Our starting design is a nanobody that lies across an aromatic helix of a flavodoxin-like domain-containing protein from Thermodesulfobacterium, with CDR3 reaching into the neighbouring loops. All structures and binding outcomes here are computed rather than measured.

The target: MEVFYFTYTGFSEVVAREISSFLGAKPKKIETYRWPYFFWLFLSFIPYFPVKSWFEPPQEEKILVCFPKWTFNCPPVTYFLRKIRCKHLFLLVCYKGWGEDHYRKIYRSLGLTIAENVEIFFINQKTWQKDLSKIIEIFRGDDYASSRGIRPA

The starting nanobody: QVQLQESGGGLVQAGDSLRLSCAASGRTLSRLYMGWFRQAPGKEREFVAASSKSGESTDSVKGRFTISRNNAKNTVYLQMNSLKPEDTAVYYCVAIEPSGDDDGLDGAKAAYWGQGTQVTVSS

Predicted structure:
Amino acid sequence: MEVFYFTYTGFSEVVAREISSFLGAKPKKIETYRWPYFFWLFLSFIPYFPVKSWFEPPQEEKILVCFPKWTFNCPPVTYFLRKIRCKHLFLLVCYKGWGEDHYRKIYRSLGLTIAENVEIFFINQKTWQKDLSKIIEIFRGDDYASSRGIRPA
Amino acid sequence: QVQLQESGGGLVQAGDSLRLSCAASGRTLSRLYMGWFRQAPGKEREFVAASSKSGESTDSVKGRFTISRNNAKNTVYLQMNSLKPEDTAVYYCVAIEPSGDDDGLDGAKAAYWGQGTQVTVSS
Repeated sequence: MEVFYFTYTGFSEVVAREISSFLGAKPKKIETYRWPYFFWLFLSFIPYFPVKSWFEPPQEEKILVCFPKWTFNCPPVTYFLRKIRCKHLFLLVCYKGWGEDHYRKIYRSLGLTIAENVEIFFINQKTWQKDLSKIIEIFRGDDYASSRGIRPA
Repeated sequence: QVQLQESGGGLVQAGDSLRLSCAASGRTLSRLYMGWFRQAPGKEREFVAASSKSGESTDSVKGRFTISRNNAKNTVYLQMNSLKPEDTAVYYCVAIEPSGDDDGLDGAKAAYWGQGTQVTVSS
């Protein structure tokens, strides 16, 4: 599984490095313009709106992306997702504990245009180690059965 | 909890200038990010201009529009210069209450939208 991350203040990078350590992967950064936070904040109200980003091309079928939630959109990640194809997409969304339902609908819709399977997890900044531990346990379970790859006959 | 009322829209000719106002009530603007969006008929809502709490600003119209604020009057302005027919839209004032700091993890605790003011630019 390849791990990519976008971060503004560094928190999403911390989470990305922890999950990468568990997965035995090197975290790969998604770079973008150095714009002030208020500008990103207003752009985040436009769902699906991409802003150009730079990244190493993904080479694996399982891609994990870790990034900050923002309001309705993280535009550099939206650009990244529009430029890739994969079989399994995992989104680790770093947030402060609210607004996940609408955000999930937006990124699930986008993710299904580029991947066969999409799973979205939310990491609360205040409880991030506990939240990440739960996700790690899900990934351990998936080693014996694909998270959505085995359907009952 | 915050009410926004836009004013100053109307019918103008290409090349004209127009100043929109957005009066806020219920809270002071000093702790809010303020901005303007617009929506033309048959198009999606798009970003126009925004101002940080410290007065830093940006816009999507190549410097033709300038956002400013008067905290004493609790009012935000959009100065629109060199208007073009493609600027025809309903213009919305927006106030964004951040989630507690500018840490980049979560965008807004709340957003407050005005009712909009129509700007029509004829050739």

Numbering is sequential along each chain, without an antibody scheme. The binder's Y33, F37, F47, A50 and I96 surround the target's F42, while its D103 and D106 form salt bridges with target K96 and K69. Each design modifies the best so far, the incumbent, and is compared with it.

What happens with S52L, where the CDR2 serine rests against target F38? Predicted affinity is much lower, and no reliable pose emerges. There may be too little room for leucine.

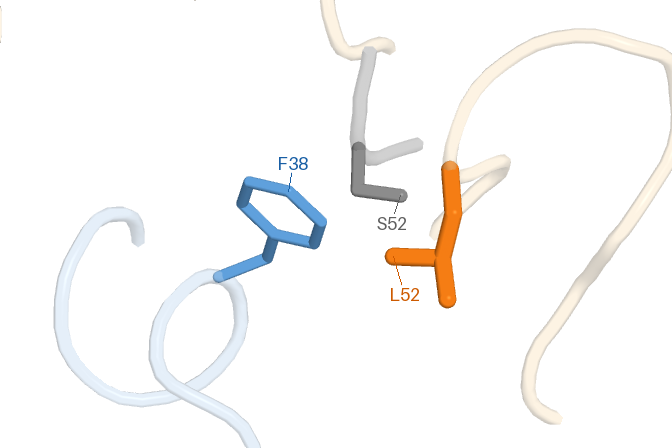
S52L beside target F38, with the old side chain gray, the new one orange and target residues blue. Only one of the repeated predictions is pictured each time, with dashes for its possible hydrogen bonds; the description keeps to bonds found in a majority of the models.

How about Y33F+G35S in CDR1, where the tyrosine contacts target F38, L41 and F42 and the glycine grazes F42? This design has much lower predicted affinity and cannot be placed with confidence. Either the missing hydroxyl or the added side chain could be responsible.

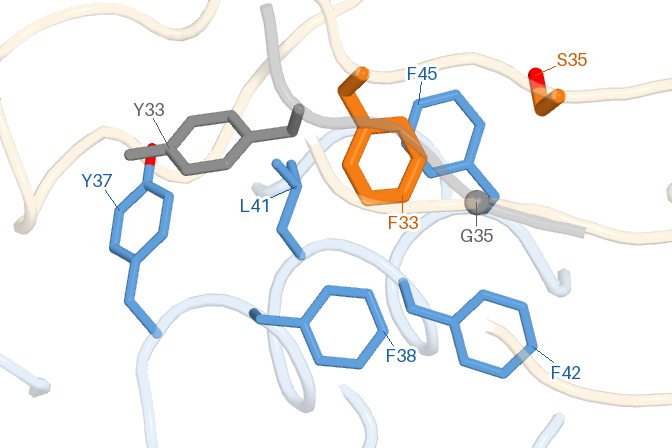
Y33F+G35S with target Y37, F38, L41, F42 and F45.

Suppose we try S52G+I96R, changing the serine on target F38 and the CDR3 isoleucine on target L41, F42 and F45? Predicted affinity falls steeply, leaving the pose uncertain. A charge on that greasy surface is a plausible cause, though the arginine is not tested alone.

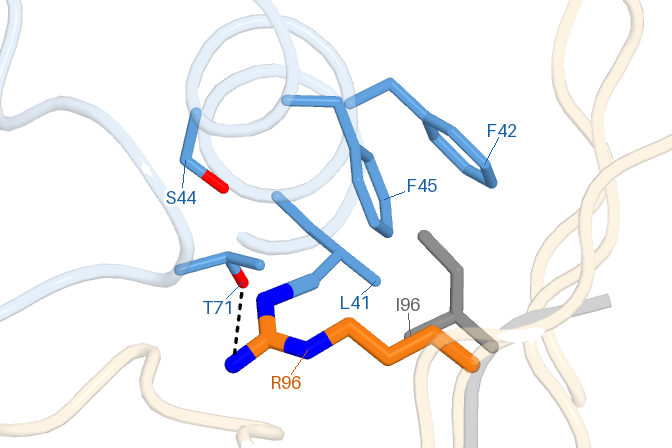
I96R with target L41, F42, F45 and T71.

What does Y33F do by itself to the ring lying on target F38, L41 and F42? Predicted affinity is lower, with no dependable pose, so the hydroxyl seems useful even without an identified hydrogen bond. The loss is milder than with Y33F+G35S, suggesting that the serine adds its own cost.

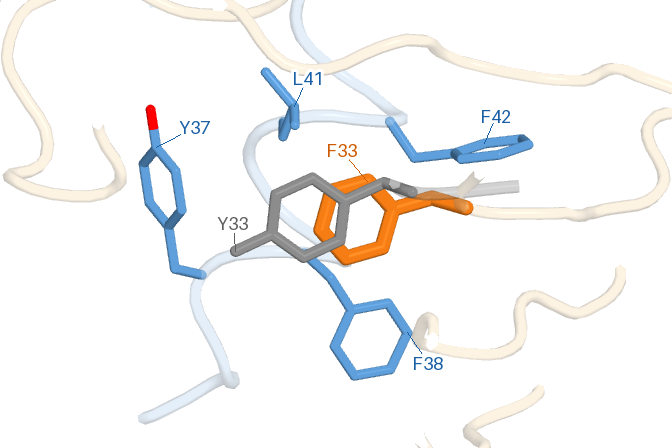
Y33F among target Y37, F38, L41 and F42.

And G35M, at the glycine that only brushes target F42? The result is much lower predicted affinity and an unresolved pose. Glycine may leave space that the target's ring needs, which would also explain the apparent cost of serine.

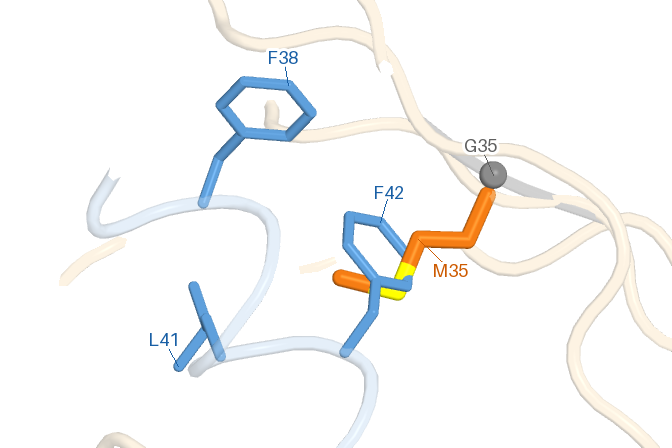
G35M, laid onto the earlier pose, with target F38, L41 and F42.

What of S51N+D102L, replacing a CDR2 serine that skims target F38 and a CDR3 aspartate against target Y37? Predicted affinity comes out lower. N51 stays peripheral and L102 meets target Y8, Y37, W40 and W70, but the binder's D103 loses its salt bridge and D106 its backbone hydrogen bond to target Y37. The new packing may not repay the disturbance to the loop.

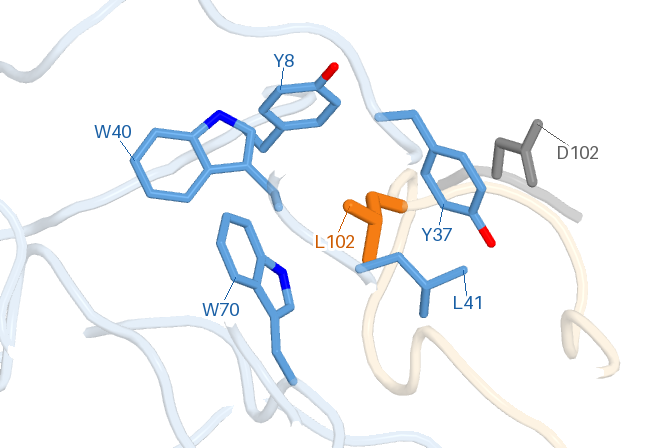
D102L with target Y8, Y37, W40, L41 and W70.

How does S52Y+D106I fare, given that the serine touches target F38 and the aspartate bonds to target K69 and Y37 while resting on K96? Predicted affinity is far lower, and the binder has no convincing placement. Crowding at position 52, the loss of a charge pair, or both could explain it.

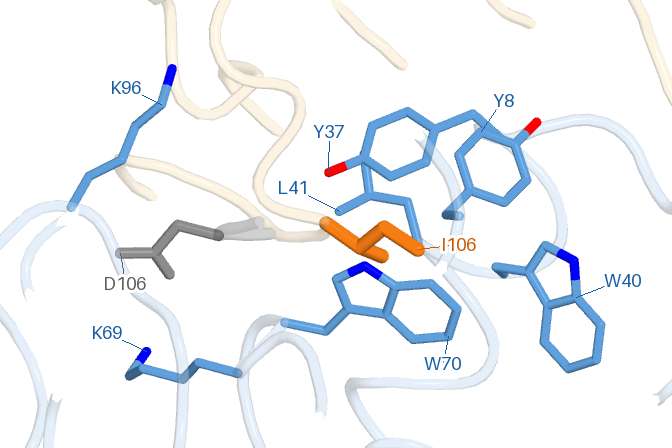
D106I, laid onto the earlier pose, near target Y37, K69, W70 and K96.

What follows from D103L, whose aspartate pairs with target K96 and makes a backbone hydrogen bond to target T9? A large drop in predicted affinity follows, with no trustworthy pose. This polar spot probably suits a carboxylate better than a hydrocarbon.

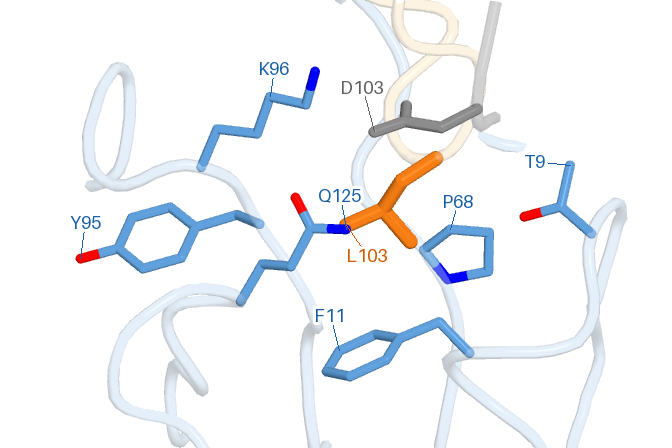
D103L near target T9, F11, K96 and Q125.

What about L105P, where the leucine sits among target F11, C94, K96 and Q125 and bonds backbone to backbone with target K69 and W70? Predicted affinity is higher, and this becomes the incumbent. Proline occupies a different pocket, formed by target Y37, W40, L41 and W70, and its backbone bonds to that of target T71. The binder's D103 trades its salt bridge for a hydrogen bond to target T7. Proline restricts the backbone and stacks well on aromatic rings, so it may hold the loop in a shape that fits here.

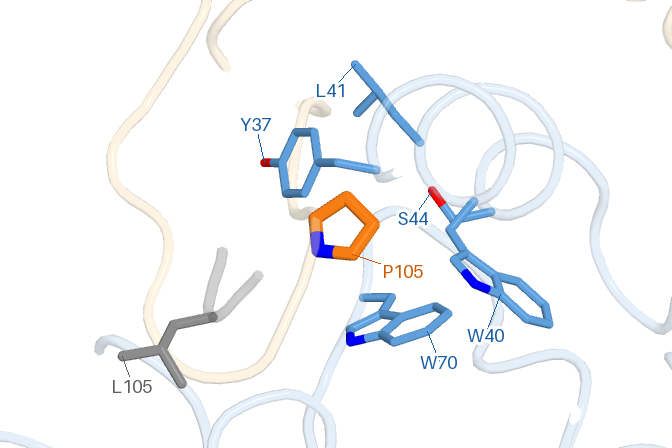
L105P, with the old binder laid onto the new pose, among target Y37, W40, L41 and W70.

With proline in place, what does G104D do at a glycine in faint contact with target Y8, Y37 and W70? Predicted affinity is about the same, so the incumbent stays. The aspartate lies against target P68 and W70 and hydrogen-bonds to the latter. The binder's D103 regains target K96 but releases T7 and Y8, so gains and losses may cancel.

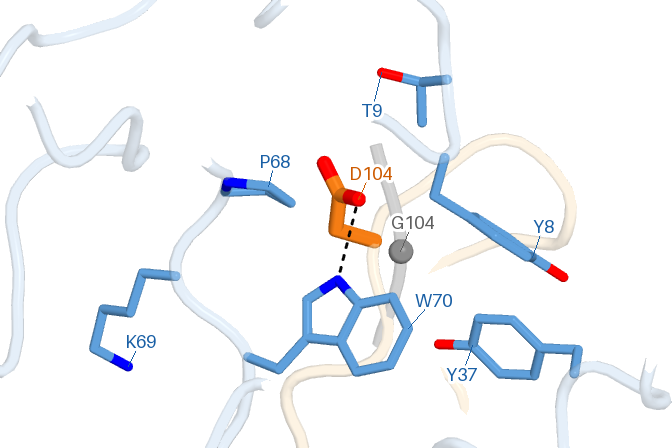
G104D with target Y8, Y37, P68 and W70.

Where does I96L+P105M lead, with the isoleucine on target L41, F42 and F45 and the proline in its aromatic pocket? It leads to much lower predicted affinity. L96 keeps the same partners, whereas M105 returns to target F11, C94, K96 and Q125, much like the original leucine. Leaving the aromatic pocket is the likelier cause, although the replacements are not separated.

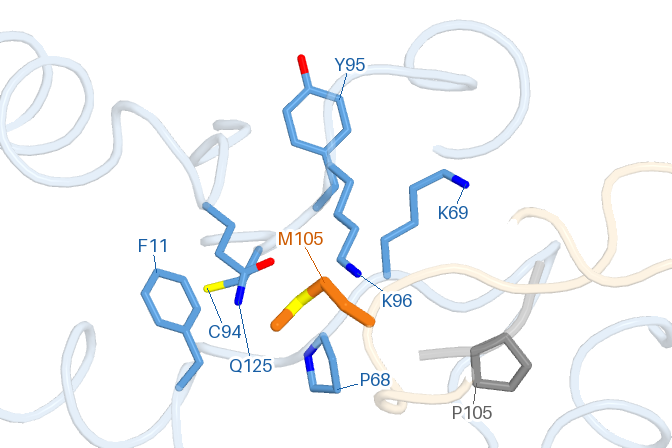
P105M, with the old binder laid onto the new pose, near target F11, C94, K96 and Q125.

Does T58V matter, at a CDR2 threonine lying on target F38 and F39? Predicted affinity is essentially unchanged, and the incumbent remains. Valine has nearly the same shape and touches the same rings, which probably makes it an even exchange.

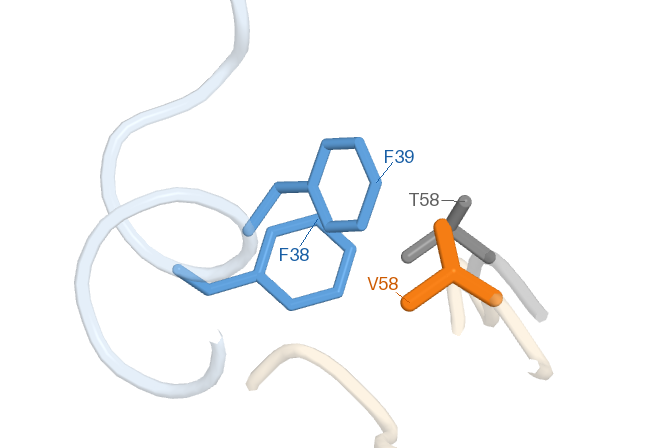
T58V beside target F38 and F39.

Then what of T58V+G104D, changing both the threonine on target F38 and F39 and the glycine near target W70? Together they give higher predicted affinity, and both join L105P in the incumbent. V58 keeps its partners, D104 engages target P68 and W70, and the binder's D103 again pairs with target K96. Two small benefits may add up, but the contacts do not show why only the pair helps.

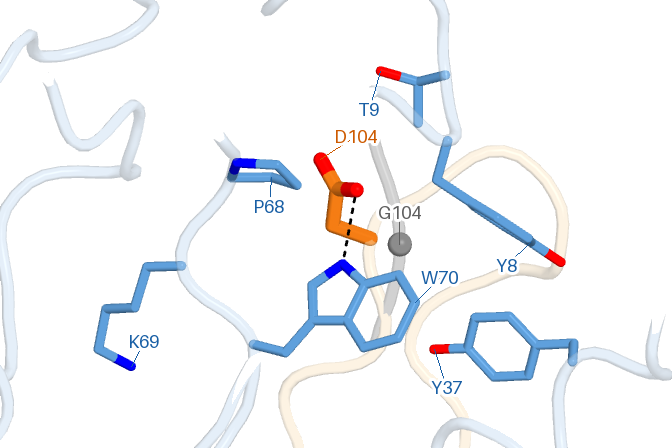
G104D in the paired design, with target Y8, Y37, P68 and W70.

What if D104G+P105I replaces the aspartate on target P68 and W70 and the proline on target Y8, Y37, W40, L41 and W70? Predicted affinity is lower. G104 only grazes target K96, I105 keeps the backbone bond and the pocket apart from target W40, and the binder's D103 loses its salt bridge. Reaching the pocket may not be enough without the local shape and bonding of the original pair.

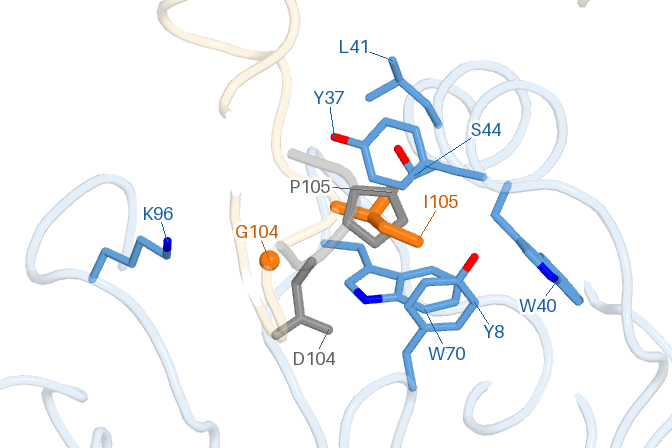
D104G+P105I with target Y8, Y37, W40, W70 and K96.

How does CDR3 take S99A+A108L, when the serine hydrogen-bonds to target Y37 and the alanine touches target F72? Lower predicted affinity results. L108 reaches target W98 as well as F72, but A99 hardly meets Y37. The lost hydrogen bond may outweigh the added packing, or the leucine may fit awkwardly.

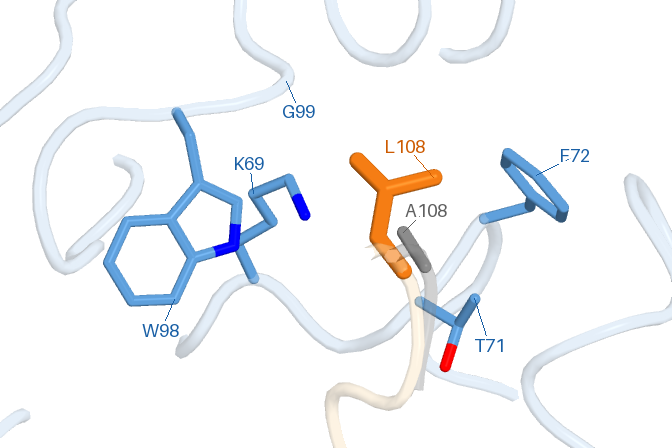
A108L near target K69, T71, F72 and W98.

What comes of Y33W+V58F, with the tyrosine on target Y37, F38, L41 and F42 and the valine on target F38 and F39? Predicted affinity is far lower. W33 retains only target F38 and F42, and F58 shifts to F42. The binder's framework residues F37 and F47 both lose target F42, suggesting that the larger rings push the helix out of its seat.

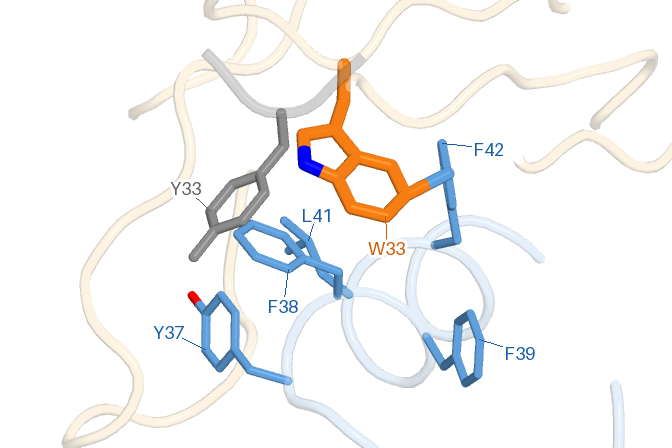
Y33W with target Y37, F38, F39, L41 and F42.

And K109S, at a CDR3 lysine lying against target W98? Predicted affinity drops sharply. Serine scarcely reaches the tryptophan. Lysine's long chain, perhaps helped by attraction between its charge and the ring, appears to supply an important contact.

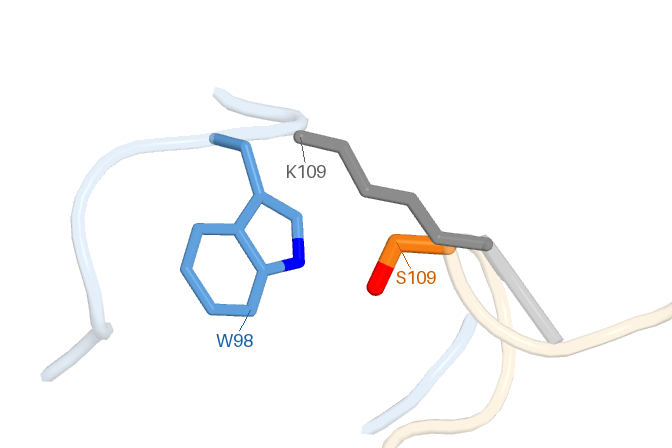
K109S beside target W98.

What does G107L+K109Y do, where the glycine's backbone bonds to target T71 and the lysine rests on target W98? Predicted affinity is much lower, and no pose is well supported. The loop may need glycine's small size or backbone freedom, and tyrosine may be a poor substitute for lysine, but this design cannot distinguish those explanations.

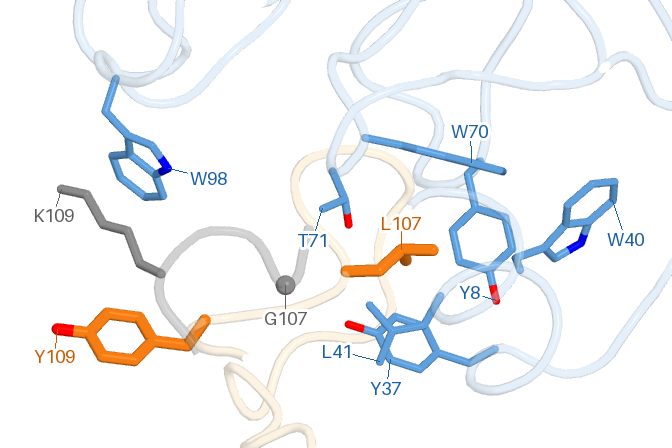
G107L+K109Y, laid onto the earlier pose, near target Y37, W70, T71 and W98.

The best design overall is T58V+G104D+L105P, with a confidently modelled interface and much higher predicted affinity than the start.

Its sequence: QVQLQESGGGLVQAGDSLRLSCAASGRTLSRLYMGWFRQAPGKEREFVAASSKSGESVDSVKGRFTISRNNAKNTVYLQMNSLKPEDTAVYYCVAIEPSGDDDDPDGAKAAYWGQGTQVTVSS

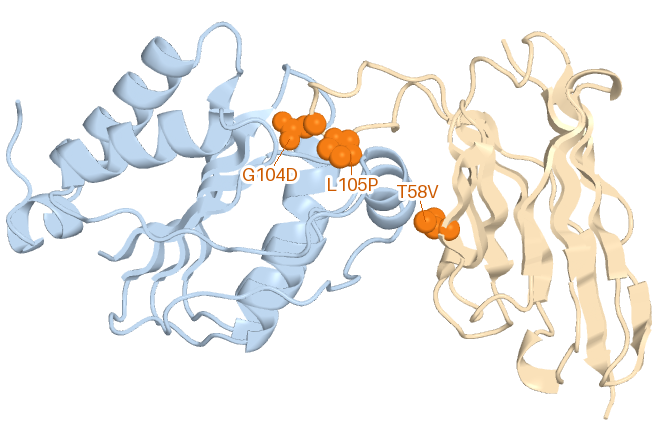
The final complex, with the target pale blue, the binder pale orange and side chains that differ from the start as orange spheres.

So what does this target want from a binder? The predictions favor a snug, largely hydrophobic cradle for its F38, F39, L41, F42 and F45, built from the binder's Y33, F37, F47, A50 and I96. Tyrosine is preferred at 33, with glycine at 35 and serine at 52, while 58 accepts threonine or valine. Designs that add bulk or a positive charge to this cradle have much lower predicted affinity.

In CDR3, the predictions favor proline at 105, seated among target Y37, W40, L41 and W70. Around it they favor aspartates at 103 and 106 for target K96 and K69, and an aspartate at 104 for target W70 when valine occupies 58. They also favor a lysine at 109 against target W98 and, on the weaker evidence of paired replacements, serine at 99, glycine at 107 and alanine at 108. Above all, they argue against trading the loop's polar residues for greasy ones, since a side chain that touches more of the target need not raise predicted affinity.